Tuning a nanobody against a DUF234 protein

The target, a DUF234 domain-containing protein from an unclassified Mesorhizobium, possibly a single domain of it: MKLLQQFRSQSYELLNQLQHEFLIIRALDWLKERPAYGRVTRWTWHPTSTGTATEPDLLGCRGEVALISAEITTSANPDGVIDQRMRRTLHKLANMSGERFYFVASATMAARATTKVGKANYPITVVNLNSDMA

The starting nanobody: QVQLVESGGGLVQAGGSLRLSCAASGFSISRYVMYWYRQAPGKEREWVAAINDKKDKTEYADSVKGRFTISRDNAKNTVYLQMNSLKPEDTAVYYCYVYVNREYWGQGTQVTVSA

The site combines target strand residues, including E99, R100 and T125, with loops around P35, S97 and P123. All three of the binder's recognition loops, CDR1 to CDR3, reach it. Numbering is sequential along each chain, without an antibody scheme. Every structure and binding outcome here comes from prediction, not measurement. Each step swaps binder residues in the template, the best design so far.

1. Problem: What does N101Q, lengthening a CDR3 amide, do? Solution: It is predicted to bind better and becomes the template. N101 only grazes target T125, whereas Q101 rests against it and hydrogen-bonds to the target's I124 backbone. The extra methylene probably supplies the reach.

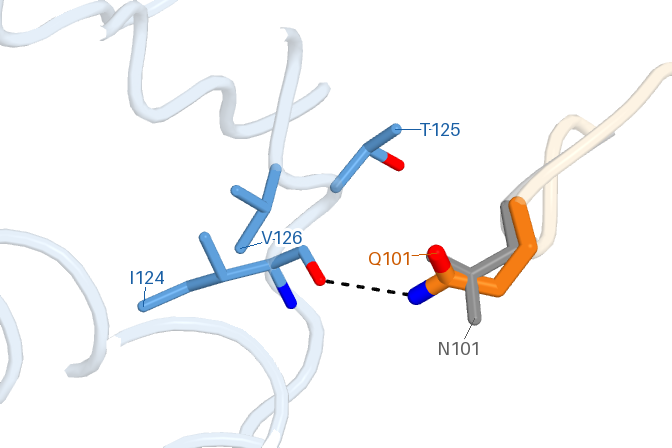
N101Q near target I124, T125 and V126, with the old side chain gray, the new one orange and target residues blue. Dashes in these pictures mark polar contacts in a single prediction; only those that persist from model to model count as bonds in the text.

2. Problem: How does E103F, also in CDR3, fare? Solution: Predicted binding is far worse, and the swap is dropped. E103 lies against target P35, but the variant has no reliable placement. A bulky, uncharged ring may suit this spot near target R34 less than an acid does.

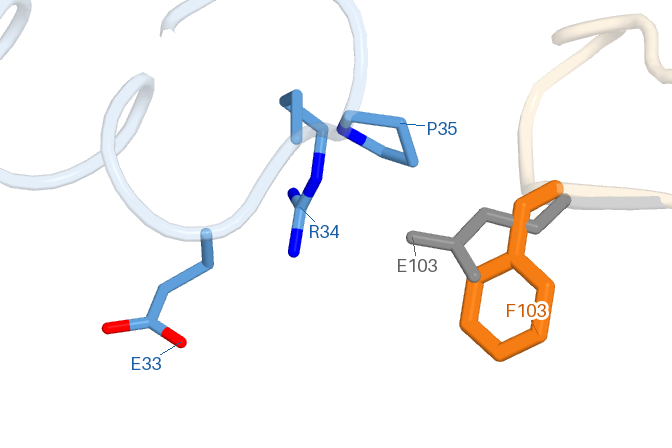
E103F near target E33, R34 and P35.

3. Problem: What follows from Y99N in CDR3? Solution: The variant is predicted to bind worse, so the template stands. The tyrosine covers target R34, E99, F101 and T125; asparagine keeps only E99, adding a hydrogen bond there. Binder Q101 also loses its bond to target I124. The new bond apparently cannot repay these losses.

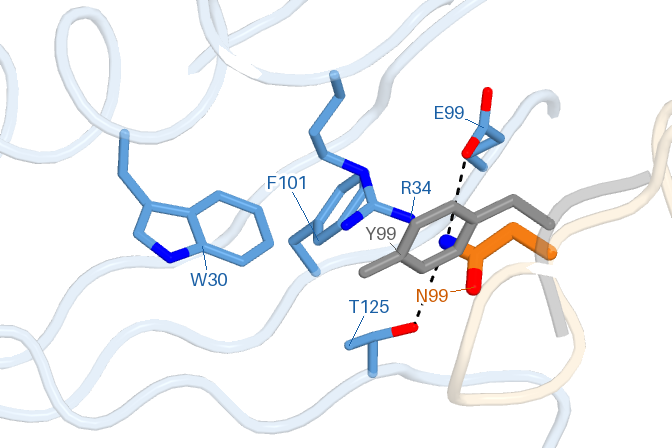
Y99N near target R34, E99, F101 and T125.

4. Problem: What about Y32L/Y99N, adding a CDR1 swap? Solution: The pair is predicted to bind better and is adopted. Leucine retains the tyrosine's contact with target P123, and binder N99 now hydrogen-bonds to both target E99 and T125. Binder V100 gains target P123, while Q101 meets target V117 and trades its I124 backbone bond for one to Y122. Binder R31 lets go of target N121 and P123. Given step 3, Y32L makes the difference, perhaps by leaving CDR3 room to settle, though it is never tested alone.

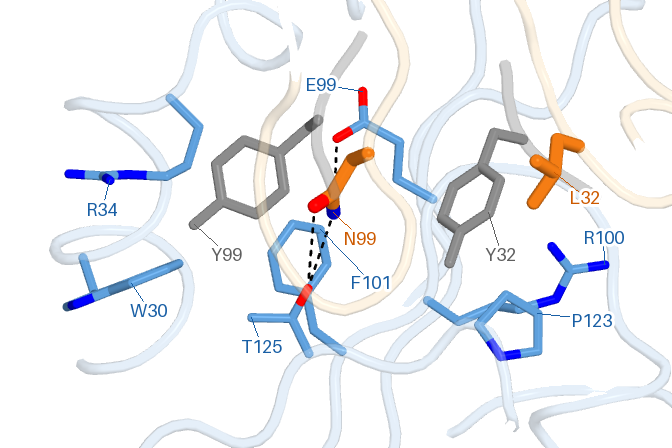
Y32L/Y99N near target R34, E99, P123 and T125.

5. Problem: What does Y35M do in CDR1? Solution: It is predicted to bind far worse and is set aside. Y35 presses against target L67 and E99 and hydrogen-bonds to the latter. Methionine lacks both ring and hydroxyl, which may matter on this template, but no dependable structure emerges to show it.

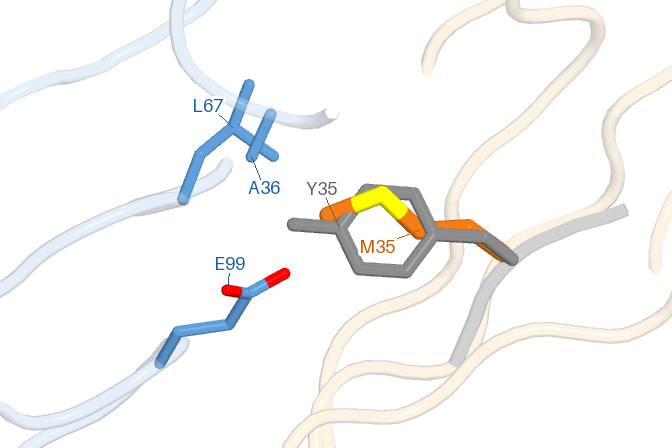
Y35M near target A36, L67 and E99.

6. Problem: How does S28P/D53N, spanning CDR1 and CDR2, compare? Solution: Predicted binding is better, giving a new template. Position 28 makes no lasting contact either way. D53's salt bridge to target R100 gives way to N53 bonding the target's M96 and G98 backbone and leaning on S97. Binder K54 gains a bond to the target's N95 backbone, and R31 replaces L32 on target P123. A neutral amide can donate to backbone carbonyls as aspartate cannot, but proline might also help by stiffening CDR1.

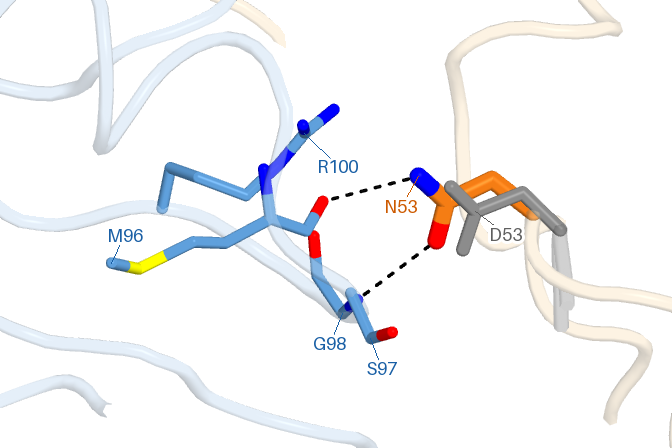
D53N near target M96, S97, G98 and R100.

7. Problem: What does Y35M do on this template? Solution: Predicted binding is about the same, and Y35 stays. Methionine leaves target L67 and E99 for A36. Binder N99 loses its hydrogen bond to target E99, but binder Y97 forms one, possibly compensating. A swap's cost evidently depends on the surrounding design.

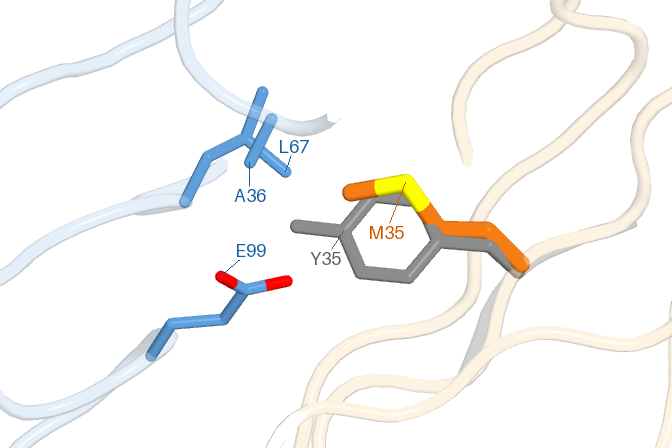
Y35M beside target A36, L67 and E99.

8. Problem: What comes of T58R/R102A/E103I, across CDR2 and CDR3? Solution: This design is predicted to bind far worse and is discarded. The nanobody shifts, and no new residue holds a stable contact. T58 and R102 only brush the target beforehand, while E103 rests on target P35. Binder R31, Y35 and N53 lose contacts too. Step 2 makes losing E103 a suspect, without isolating it.

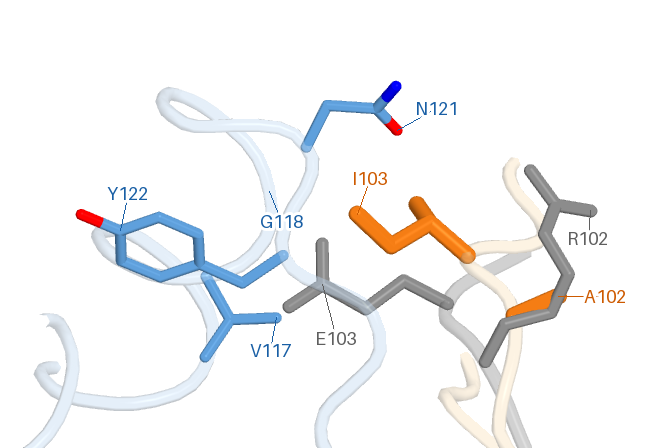
R102A/E103I near target V117, G118, N121 and Y122, with the old binder overlaid on the new pose.

9. Problem: What happens when N99Y/Q101N restores the original CDR3? Solution: Binding is predicted to be worse; the template stays. Tyrosine covers target R34, F101 and T125 but forfeits asparagine's hydrogen bonds. The shorter N101 misses target V117 and Y122, and binder V100 loses its backbone pairing with target I124. Either swap could be responsible.

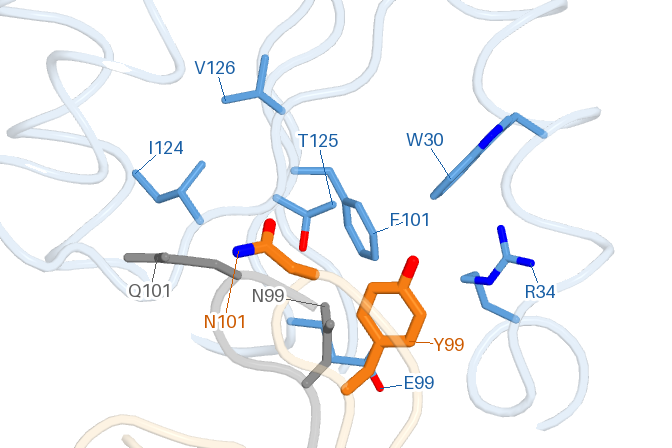
N99Y/Q101N near target R34, E99, F101, I124 and T125.

10. Problem: What is the effect of Y35L/K57H, in CDR1 and CDR2? Solution: The pair is predicted to bind far worse and is not kept. No trustworthy pose is found. Leucine cannot reproduce Y35's hydrogen bond to target E99, and K57 only skims target E64 and V65. Still, step 7 cautions against blaming position 35 alone.

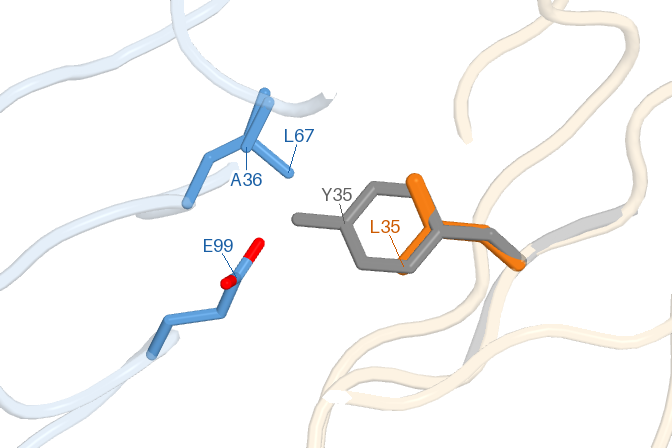
Y35L near target A36, L67 and E99, with the variant overlaid on the earlier pose.

11. Problem: And Y35N/E59W, in the same loops? Solution: Far worse binding is predicted, leaving the template unchanged. The variant's placement is uncertain. Asparagine may be too short for Y35's contacts, and tryptophan may fit poorly where E59 lies against target R62 and V65; the effects cannot be separated.

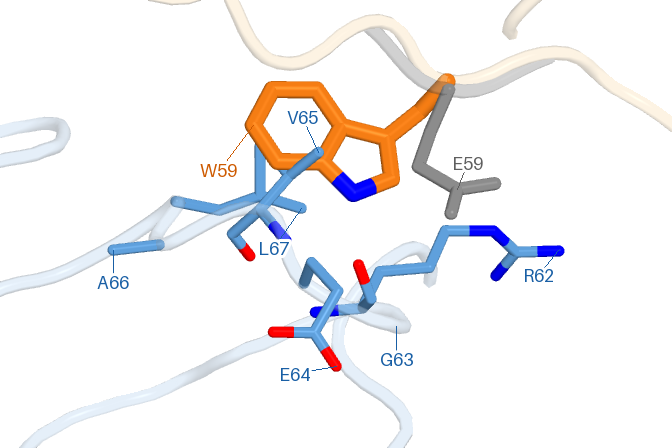
E59W near target R62 and V65, with the variant overlaid on the earlier pose.

12. Problem: How does F27Y/R31N/N52G, in CDR1 and CDR2, perform? Solution: It is predicted to bind better and takes over as template. Y27 keeps phenylalanine's contacts with target N121 and P123 and adds a hydrogen bond to the N121 backbone. N31 retains its backbone bond to target R100, gains a bond to the target's A94 backbone, and cedes P123 to binder L32. G52 nearly loses touch with target V65. The added bonds plausibly help, but no swap earns individual credit.

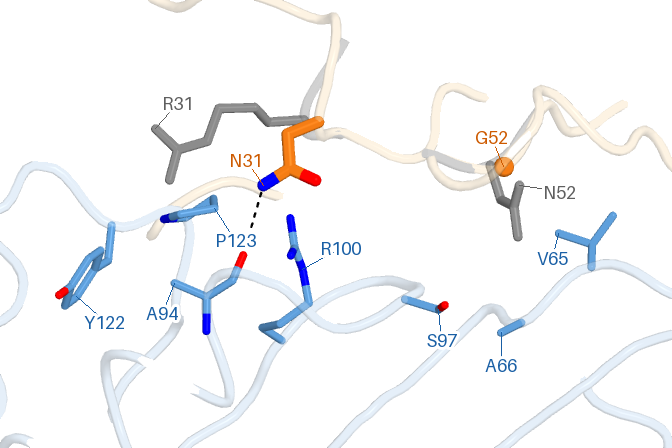
R31N/N52G near target V65, A94, R100 and P123.

13. Problem: What does N99I do in CDR3? Solution: Predicted binding is worse, so asparagine remains. Isoleucine touches target E99 and F101 but cannot make the side-chain hydrogen bonds to E99 and T125. Binder Q101 also slips off target I124. On this template, polar partners seem worth more than hydrophobic contact.

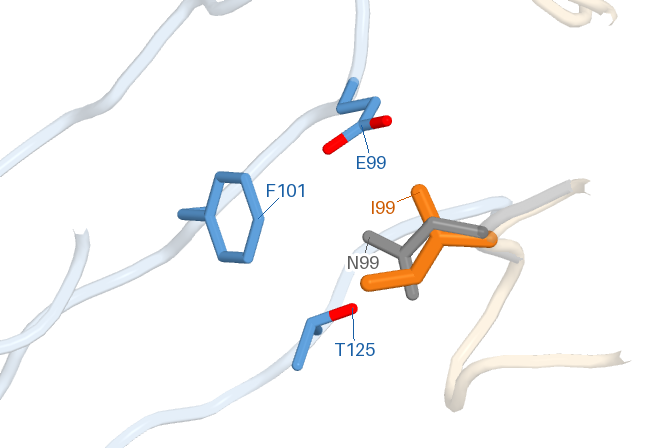
N99I near target E99, F101 and T125.

14. Problem: What about N31R/N99F/Q101N, in CDR1 and CDR3? Solution: The trio is predicted to bind worse and is dropped. R31 regains target P123 but loses the A94 bond. F99 spreads over target R34, E99, F101 and T125 without hydrogen bonds, and N101 keeps only its backbone bond to T125. As in step 9, binder V100 unpairs from target I124, suggesting a loosened CDR3.

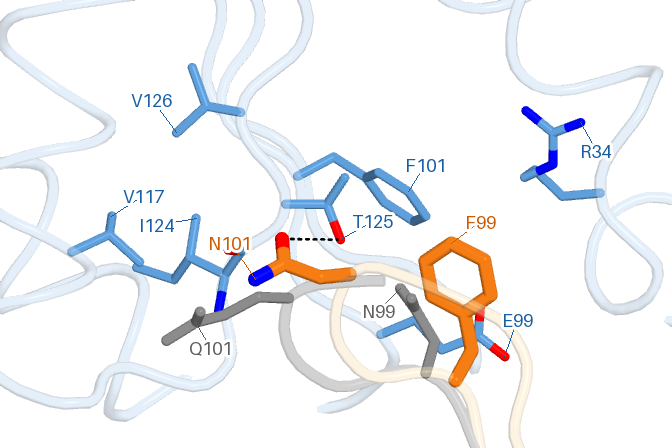
N99F/Q101N near target R34, E99, F101, V117 and T125.

15. Problem: What does V33T change in CDR1? Solution: Predicted binding is essentially unchanged, and valine stays. Both similarly shaped side chains sit against target G98, so shape may matter more than polarity here. Binder Y97 gains a bond to target E99 without evident benefit.

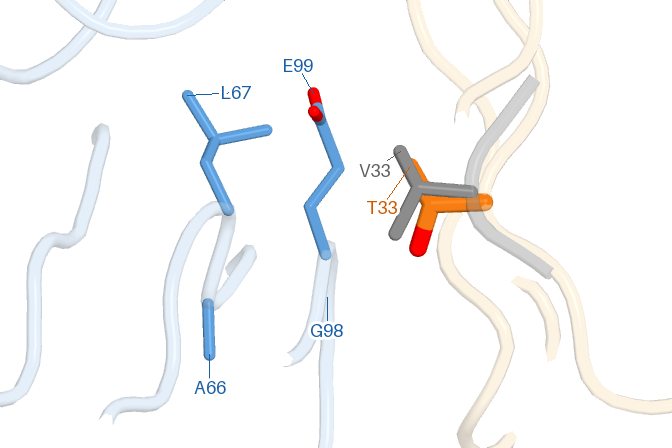
V33T near target L67, G98 and E99.

16. Problem: How does Y27M/Y35V, both in CDR1, fare? Solution: It is predicted to bind worse, and the template holds. M27 still touches target N121 and P123 but loses the backbone bond. V35 contacts target R39 instead of L67 and E99. Removing either tyrosine could explain the decline.

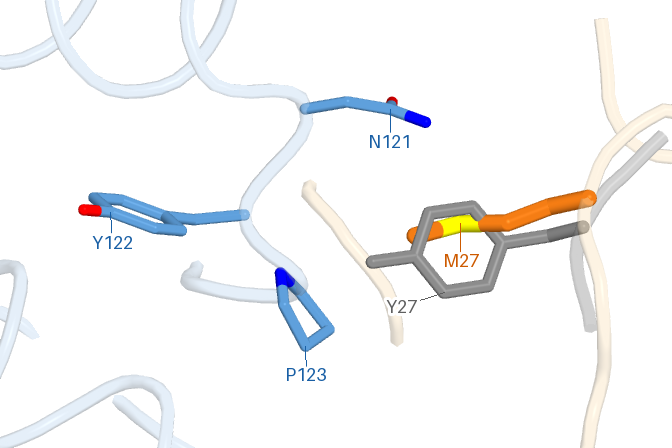
Y27M near target N121, Y122 and P123.

The best design is the step 12 template, carrying F27Y/S28P/R31N/Y32L/N52G/D53N/Y99N/N101Q. It has a confidently modelled interface and is predicted to bind far better than the start.

Its sequence: QVQLVESGGGLVQAGGSLRLSCAASGYPISNLVMYWYRQAPGKEREWVAAIGNKKDKTEYADSVKGRFTISRDNAKNTVYLQMNSLKPEDTAVYYCYVNVQREYWGQGTQVTVSA

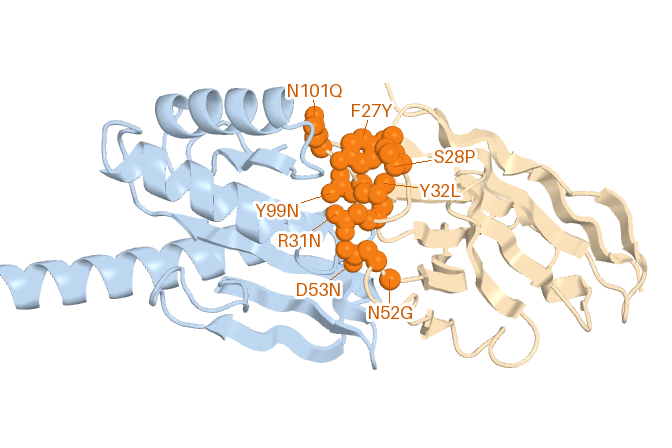
The final complex, with the target pale blue, the binder pale orange and side chains differing from the start as orange spheres.

What does this target want? The predictions favor polar groups that reach its exposed backbone: binder Y27 to target N121, N31 to A94, N53 to M96 and G98, and the long amide Q101 to Y122. Of these, only Q101 is tested singly. They also favor a small amide at binder 99, bridging target E99 and T125, provided leucine occupies binder 32 against target P123.

The favored design keeps binder Y35 on target L67 and E99, and binder E103 on target P35, with a salt bridge to R34. Binder 33 accepts valine or threonine. The predictions discourage hydrophobic residues at binder 103, isoleucine at 99 and shortening 101. Replacing Y35 is risky: it is tolerated only once, and never improves predicted binding.